# Reading a nanobody interface on a bacterial Mor domain protein, one mutation at a time

The target is a Mor transcription activator domain-containing protein from bacteria, and the binder is a nanobody. Every structure and every binding effect described here is computed, not measured in a laboratory. Residues are numbered sequentially along each chain shown, not by an antibody numbering scheme.

Target sequence: MISEDLERTIRTALSSAGIAQAEHVAASIMRAIRAEFEGESIYIDRQCSARVAERNRIIARAIADNASIDRLASRFGVTARLIRMIRAQYRQGRITP

Starting nanobody, the first parent sequence: QVQLQESGGGLVQAGGSLRLSCAKSGRTFGLALMGWFRQAPGKEREFVAAIVLSSGSTNYADSVKGRFTILRDKGMNTAYLQMNSLEPEDTAVYYCAALVVDLRRVEATVFWGQGTQVTVSS

Backbone model:
């Protein structure tokens, strides 16, 4: 899940910085991010997930057509690591174009 | 791209108070949290306090609970650390930190200030 991936990334950054209780703080930040967007007309988990899911389906289709990881990262403004993660999900059948 | 500038440090008597400020400059998109760390000579850097800028949710090290309060301004570009009932053991260089989150890239990065000295005399 994208929100789980973001929470893990935040936790890792906090832990690397030496912030105590990084797991608790990361969860608190995620609650605040979700609440901020859910209190407006944009429901962040649903809208973020829908936009990300559509983006990831487009990326998976391009991967199926042998598109370059570096080109996809540049085209979509994302990291090559994210593209490789999507490729893994595609190969595992967890995402279909 | 985020630059942090601390101010408000100095020399204070035990039992006294100081307020530290941390002003953020540069690009502000994705700023999620500001916090404070401290490092005494010969010791490792220690977490002090953090505030989630959007919600105001706070987290403190046990050693400062009840004595220190982290605050933010209305514009969410400045964090403050109100330090009360200061003890000689609070003597350290205090560093501001900021967490910037990029939702599109699913990335998080911590930026650090230069530090400000707090010295608590007995």
């Amino acid at each position: 899940m994208i929100s789980e991936d973001l929470e893990r990334t935040i936790r890792t950054a906090l832990s690397s910085a030496g912030i105590a209780q990084a797991e608790h703080v990361a969860a608190s930040i995620m609650r605040a991010i979700r609440a901020e967007f859910e209190g407006e007309s944009i429901y962040i988990d649903r809208q973020c997930s829908a936009r990300v899911a559509e983006r990831n389906r487009i990326i998976a289709r391009a991967i199926a057509d042998n598109a370059s990881i570096d080109r996809l990262a540049s085209r979509f403004g994302v990291t090559a690591r994210l593209i490789r993660m999507i490729r893994a999900q595609y190969r595992q059948g967890r995402i279909t174009p | 791209q985020v630059q942090l500038q601390e101010s408000g440090g100095g020399l204070v008597q035990a039992g006294g108070s100081l307020r530290l400020s941390c002003a953020k400059s540069g690009r502000t998109f994705g700023l999620a949290l500001m916090g404070w760390f401290r490092q005494a000579p010969g010791k490792e850097r220690e977490f002090v306090a953090a505030i989630v800028l959007s919600s105001g949710s706070t987290n403190y090290a046990d050693s400062v609970k009840g004595r220190f309060t982290i605050l933010r301004d209305k514009g969410m570009n400045t964090a403050y650390l109100q330090m009360n009932s200061l003890e000689p053991e609070d003597t350290a260089v205090y560093y501001c930190a900021a967490l910037v989150v990029d939702l599109r890239r699913v990335e998080a990065t911590v930026f650090w200030g230069q530090g400000t000295q707090v010295t608590v005399s007995s």

## Ser57→Asn with Ala108→Tyr

What happens when two nanobody loops change at once, with Ser57 in CDR2 becoming Asn and Ala108 in CDR3 becoming Tyr?

Prediction: binding is reduced, so the parent sequence stays as it is. In the parent, the binder's Ala108 sits against the target's Thr9 and Ile10, while Ser57 makes only loose contact with the target's Ser28. The model does not place the variant reliably, so its new contacts cannot be read. Because the two mutations arrive together, this variant alone cannot say which one matters.

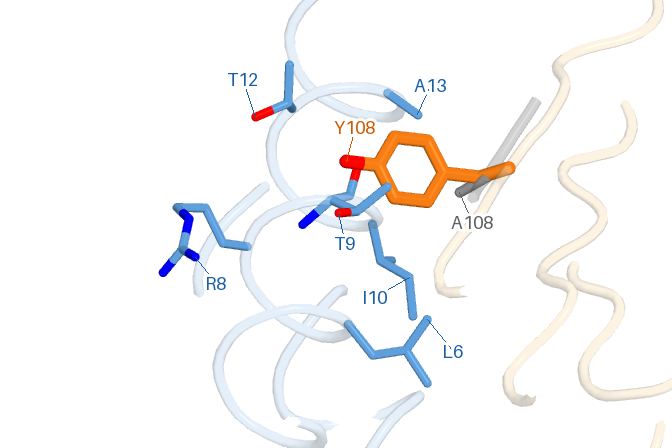
Close-up of Ala108→Tyr, with the old side chain in gray, the new one in orange and target residues in blue, including Leu6, Thr9, Ile10 and Ala13. Only one of the repeated predictions is pictured each time, with dashes for its possible hydrogen bonds; only those that persist from model to model count as bonds in the text.

## Arg104→His

Arg104 lies in CDR3. Does it matter if this long, charged side chain becomes the smaller ring of His?

Prediction: affinity is unchanged, and the mutation is not carried forward. Neither Arg104 nor His104 holds a steady contact with the target, which probably explains why the swap matters so little. The modelled pose does shift, but without a predicted benefit.

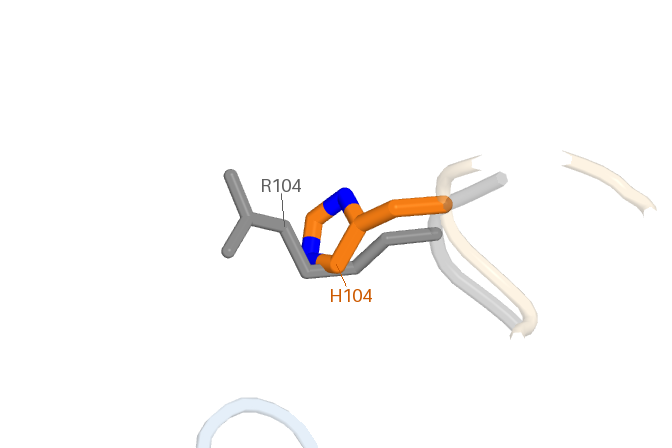
Close-up of Arg104→His, where no target residue is close enough to be drawn.

## Leu103→Phe

Also in CDR3, Leu103 is a branched aliphatic residue. How does an aromatic Phe compare in its place?

Prediction: the variant performs on a par with the parent sequence in silico, so Leu103 is kept. Leu103 rests on the target's Leu6 and Phe37. Phe103 keeps the contact with Leu6 but no longer shows the one with Phe37. Both side chains are large and apolar, so the exchange may simply preserve the character of the contact without adding to it.

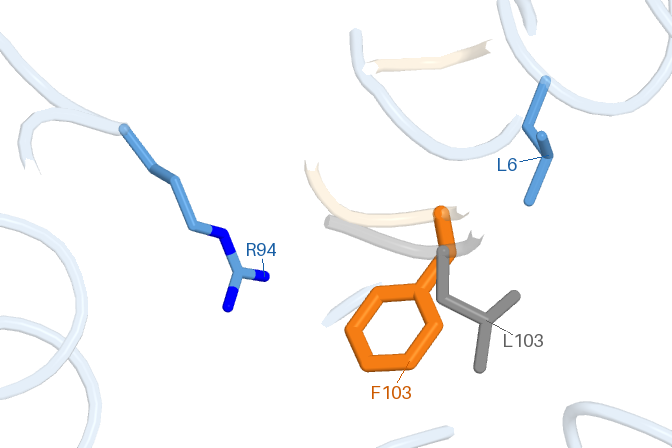
Close-up of Leu103→Phe, with the target's Leu6 and Arg94 drawn.

## Ala108→Tyr

What does the CDR3 mutation Ala108→Tyr do alone, with Ser57 left in place?

Prediction: the effect is negative, and Ala108 remains. The small Ala108 rests against the target's Thr9 and Ile10, whereas the model cannot settle on a dependable position for the Tyr variant. A likely reason is size: Tyr is far bulkier than Ala and may not fit where Ala does. This result also informs the earlier pair. Tyr108 is enough by itself to lower predicted binding, while the separate contribution of Asn57 stays unknown.

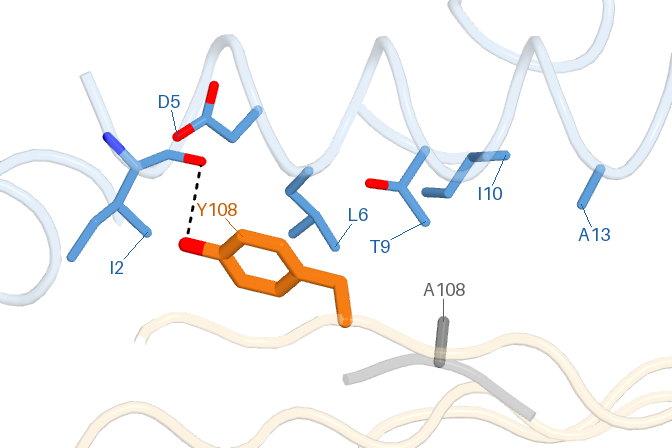
Close-up of Ala108→Tyr, with target residues including Asp5, Leu6, Thr9, Ile10 and Ala13 drawn.

## Ala108→Asn

If the side chain at position 108 is polar and smaller than Tyr, does the picture change?

Prediction: Asn108 underperforms the parent sequence in silico, so Ala108 stays. Once more, the contacts with the target's Thr9 and Ile10 give way to a placement too uncertain to interpret. Asn is much smaller than Tyr but still larger than Ala, which fits the inference that space is limited here. Its polarity may also be unwelcome beside Ile10, though this variant cannot separate the two effects.

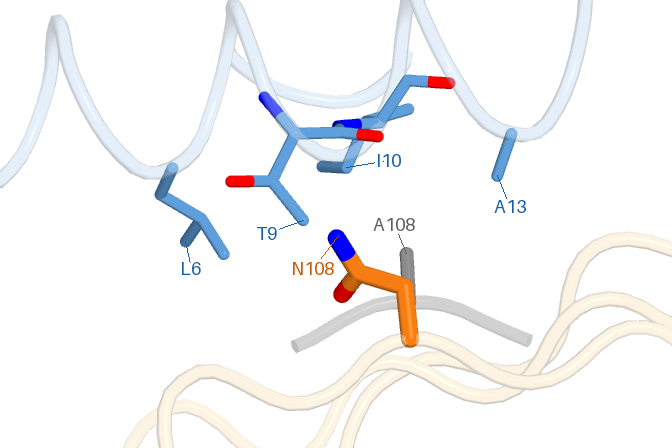
Close-up of Ala108→Asn, with the target's Leu6, Thr9, Ile10 and Ala13 drawn.

## Arg105→Lys

Next to Arg104 in CDR3 is Arg105. What if it becomes Lys, keeping the positive charge but changing the side chain that carries it?

Prediction: binding is unchanged, and Arg105 is retained. Neither Arg105 nor Lys105 has a lasting contact with the target. Nearby, the binder's Leu103 loses its contact with the target's Leu6, yet the overall prediction does not move. With charge preserved and no direct contact to disturb, a neutral result is plausible.

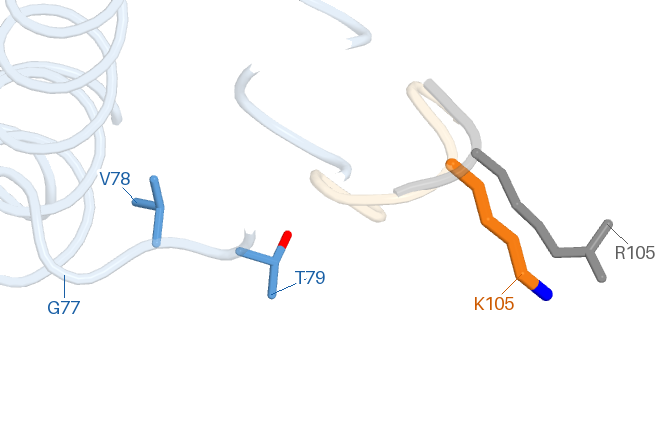
Close-up of Arg105→Lys, with the target's Gly77, Val78 and Thr79 drawn.

## Leu99→Gln

Leu99 sits near the start of CDR3. Can this apolar residue be exchanged for Gln, which is similar in size but polar?

Prediction: affinity falls, and Leu99 is kept. Leu99 makes only light contact with the target's Ile10, Ala13, Leu14 and Ile29, but all four are apolar. The Gln variant has no reliable modelled placement. The likely problem is a polar group brought into greasy surroundings, which suggests that even a light contact can be worth protecting.

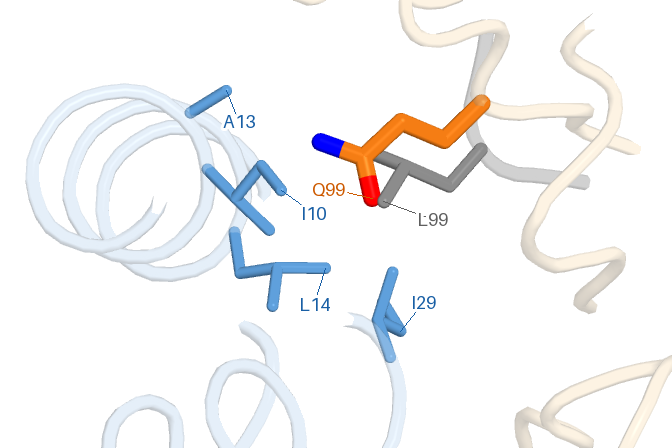
Close-up of Leu99→Gln, with the target's Ile10, Ala13, Leu14 and Ile29 drawn.

## Arg105→Ala

Returning to position 105, what if the charge and nearly all of the side chain are removed?

Prediction: there is no change in binding, and the parent sequence still carries Arg105. Like Arg105 before it, Ala105 has no steady contact with the target. Together with the Lys variant, this suggests that neither the charge nor the length of the side chain contributes much here in the starting design.

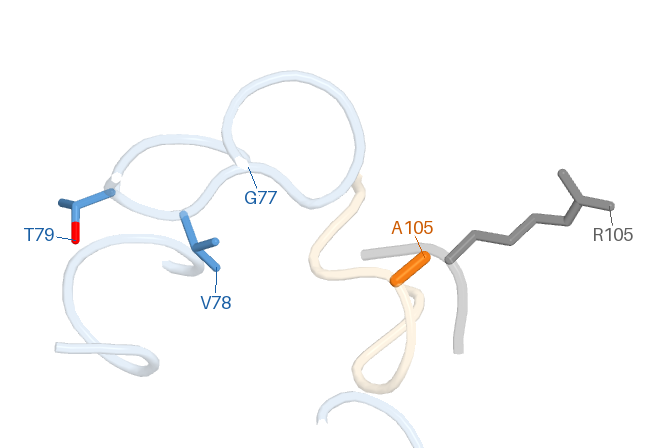
Close-up of Arg105→Ala, with the target's Gly77, Val78 and Thr79 drawn.

## Leu99→Tyr

Would an aromatic residue suit position 99 in CDR3, offering more surface than Leu?

Prediction: the variant underperforms in silico, leaving Leu99 in place. The light contacts with the target's Ile10, Ala13, Leu14 and Ile29 are replaced by an arrangement the model does not trust. Tyr is larger than Leu and, like Gln, carries a polar group. That shared polarity may be what this apolar neighborhood resists, although bulk could add to the problem for Tyr.

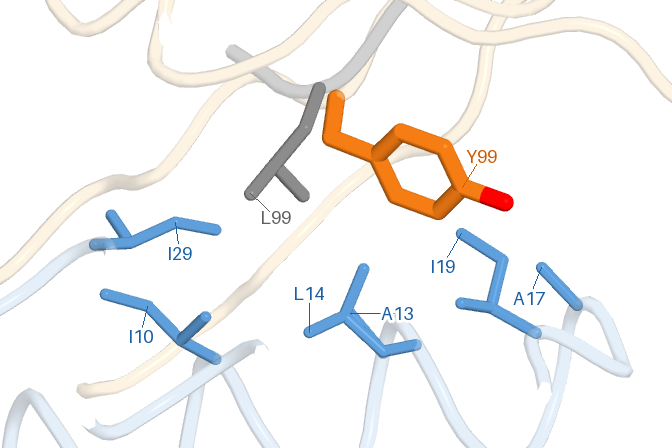
Close-up of Leu99→Tyr, with target residues including Ile10, Ala13, Leu14 and Ile29 drawn.

## Ala108→Phe

Phe resembles Tyr without the hydroxyl group. Does this purely apolar ring work at position 108 in CDR3?

Prediction: binding is reduced, and Ala108 stays. The contacts Ala108 makes with the target's Thr9 and Ile10 are again replaced by an unreliable placement. Since Phe is apolar, polarity cannot be the whole explanation at this position. Tyr, Asn and Phe are all larger than Ala, so limited space is the inference that fits all three.

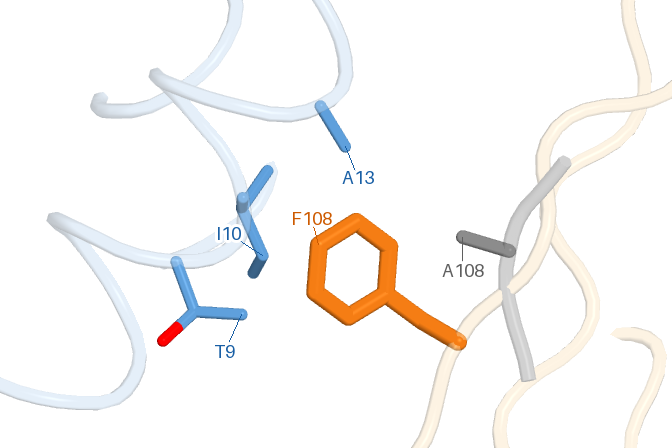
Close-up of Ala108→Phe, with the target's Thr9, Ile10 and Ala13 drawn.

## Val52→Phe

Val52 belongs to CDR2. What follows if this compact aliphatic residue becomes a large aromatic one?

Prediction: the effect is negative, and Val52 is retained. Val52 nestles against the target's Ile29, but the model gives no trustworthy position for the Phe variant. Both residues are apolar, so the added bulk is the more likely difficulty.

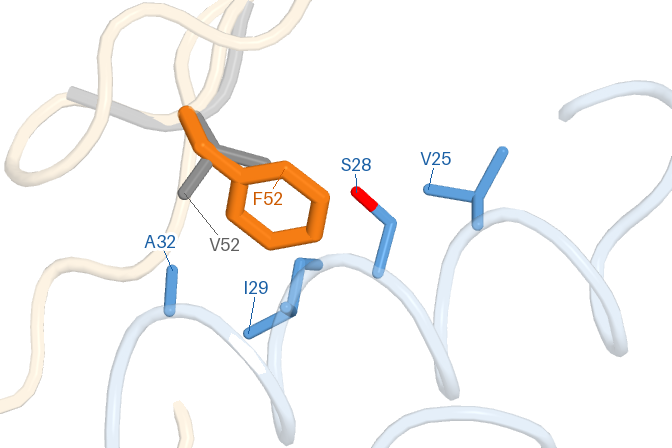
Close-up of Val52→Phe, with the target's Val25, Ser28, Ile29 and Ala32 drawn.

## Arg104→Pro

Pro is a more drastic replacement for Arg104, removing the charge and restricting the CDR3 backbone. Is it tolerated?

Prediction: affinity is unchanged, so Arg104 is kept. Pro104 has no steady contact with the target, and neither does the Arg it replaces. As with His104, the lack of a contact to lose is the simplest explanation.

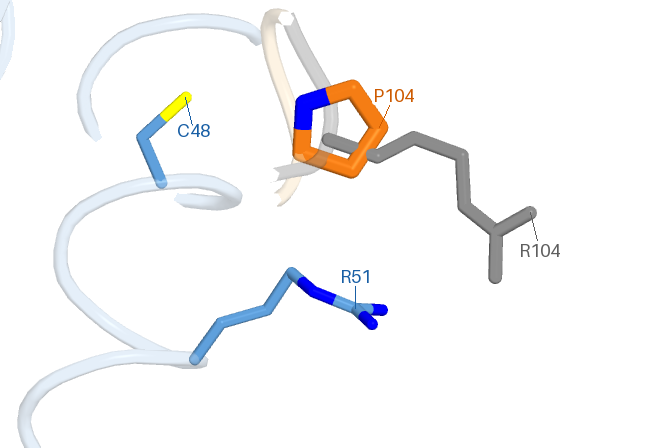
Close-up of Arg104→Pro, with the target's Cys48 and Arg51 drawn.

## Ala32→Tyr

Ala32 is in CDR1. What does a large aromatic side chain with a hydroxyl group do there?

Prediction: binding is greatly improved, and Tyr32 joins the parent sequence. Ala32 only grazes the target's Ile29. Tyr32 lies against Ile29, Ala32 and Ile33 of the target and forms a hydrogen bond with its Glu36. The likely advantage is that Tyr combines a broad apolar surface with the ability to hydrogen-bond. Changes in CDR3 are mixed: the binder's Val106 gains the target's Ile2, while Val101 loses Leu6 and Val110 loses Ala13.

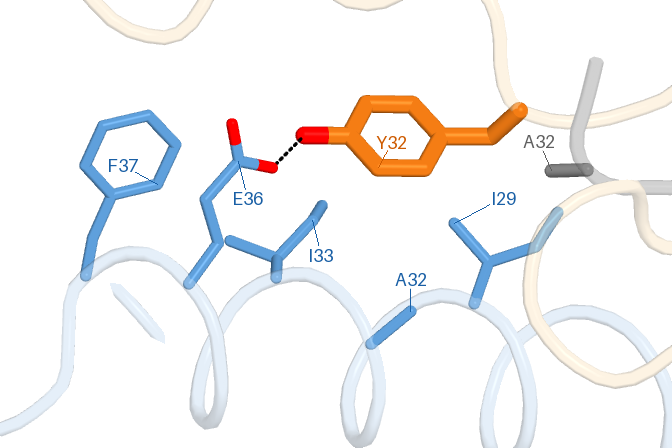
Close-up of Ala32→Tyr, with the target's Ile29, Ala32, Ile33, Glu36 and Phe37 drawn.

## Tyr32→Ile

With Tyr32 now in the parent sequence, is an apolar side chain enough at this CDR1 position, or does Tyr offer more than Ile can?

Prediction: affinity falls sharply, and Tyr32 remains. Ile32 still touches the target's Ile29 and Ile33, but it loses the contact with the target's Ala32 and the hydrogen bond to Glu36. The binder's Leu103 also loses its contacts with Ile33 and Phe37. Ile has no polar side-chain group to replace the hydrogen bond, so apolar contact alone seems insufficient here.

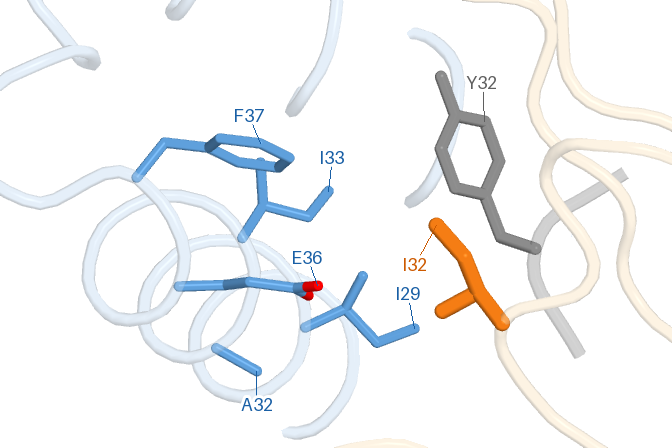
Close-up of Tyr32→Ile, with the target's Ile29, Ala32, Ile33, Glu36 and Phe37 drawn.

## Leu103→Val

In the parent sequence with Tyr32, what if Leu103 in CDR3 is trimmed to the smaller Val?

Prediction: the variant outperforms its parent in silico, so Val103 is carried forward alongside Tyr32. Val103 keeps the same partners as Leu103, namely the target's Leu6, Ile33 and Phe37. Elsewhere, the binder's Val106 loses its contact with Ile2. These contacts do not explain the gain; they show only that the shorter apolar side chain can maintain this patch.

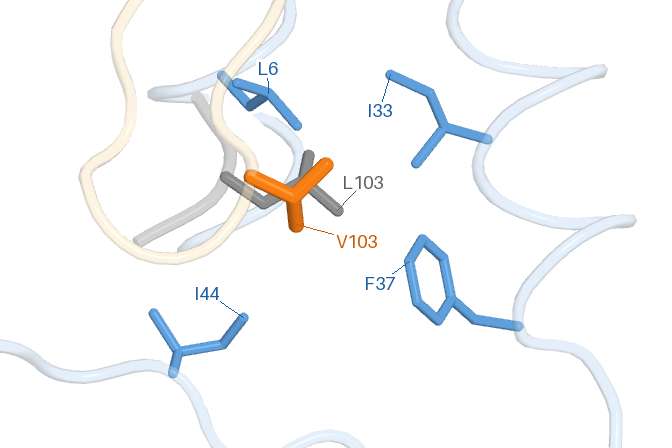
Close-up of Leu103→Val, with the target's Leu6, Ile33, Phe37 and Ile44 drawn.

## Ser55→Asp with Val110→Phe

Two loops change together again: Ser55 in CDR2 becomes Asp, and Val110 in CDR3 becomes Phe. How does the pair fare?

Prediction: binding is improved, and both mutations enter the parent sequence. Ser55 has only a loose contact with the target's Ser28, whereas Asp55 forms a hydrogen bond with it. Val110 touches the target's Ala17, while Phe110 reaches Ala13, Leu14, Ala17 and Ile19. A larger apolar surface and a new polar contact could each help, but the pair was not separated and the pose also shifts. The binder's Phe37 loses Gly18 and Trp112 loses Ala17, while Phe47 gains Gly18.

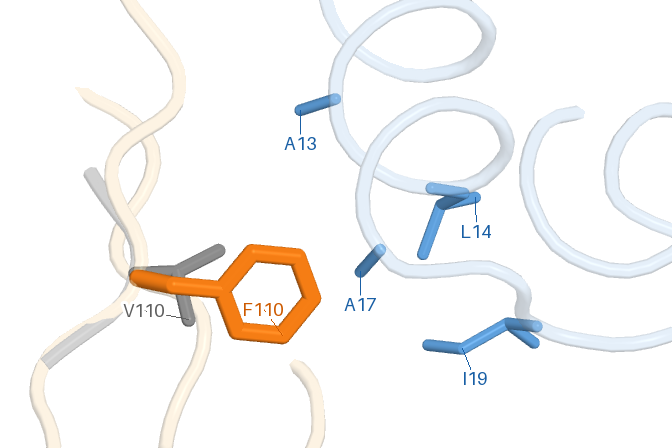
Close-up of Val110→Phe, with the target's Ala13, Leu14, Ala17 and Ile19 drawn.

## The final sequence

The best design overall carries Tyr32, Asp55, Val103 and Phe110. Its predicted binding is far better than that of the starting nanobody, though confidence in the modelled interface is only moderate.

Final nanobody: QVQLQESGGGLVQAGGSLRLSCAKSGRTFGLYLMGWFRQAPGKEREFVAAIVLSDGSTNYADSVKGRFTILRDKGMNTAYLQMNSLEPEDTAVYYCAALVVDVRRVEATFFWGQGTQVTVSS

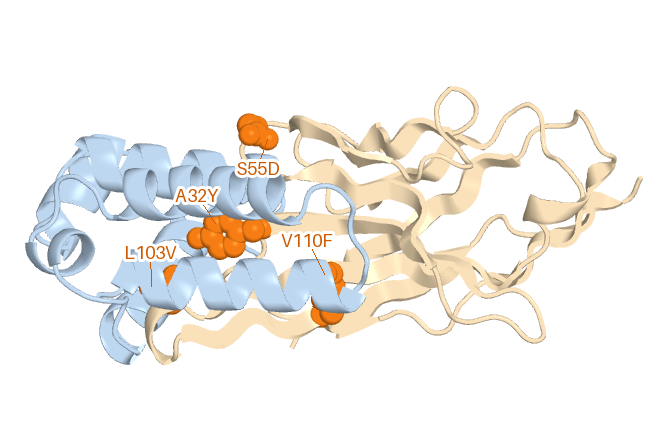
The whole final complex, with the target in pale blue, the binder in pale orange and the side chains that differ from the start shown as orange spheres.

## What this target wants from a binder

The predictions favor a largely apolar nanobody surface with a few well-placed polar contacts. Binder position 32 has the clearest preference: Tyr, which pairs aromatic surface with a hydrogen bond to the target's Glu36. Both Ala and Ile are predicted to be far weaker there.

Around the target's Leu6, Ile33 and Phe37, position 103 favors a compact aliphatic residue. Val outperforms Leu once Tyr32 is present, while Phe brings no gain in the starting design. Position 108 favors small Ala beside Thr9 and Ile10, and every larger replacement tried is predicted to bind less well. Leu is preferred at 99 over Gln or Tyr, and Val at 52 over Phe.

Phe110 and Asp55 are promising together, near the target's Ala13 to Ile19 stretch and Ser28 respectively, but their individual value is unresolved. So is that of Asn57.

Positions 104 and 105 tolerate change in the starting design. That freedom may not last at 104, because in the final model Arg104 touches the target's Ser49 and its backbone hydrogen-bonds to Gln47. A tolerance seen in one parent is worth checking again in the next.

What to avoid, then, is bulk at 52 and 108, polar groups at 99, and the loss of Tyr at 32. One untested concern remains: the binder's Arg27 lies close to the target's Arg57, and like charges generally repel.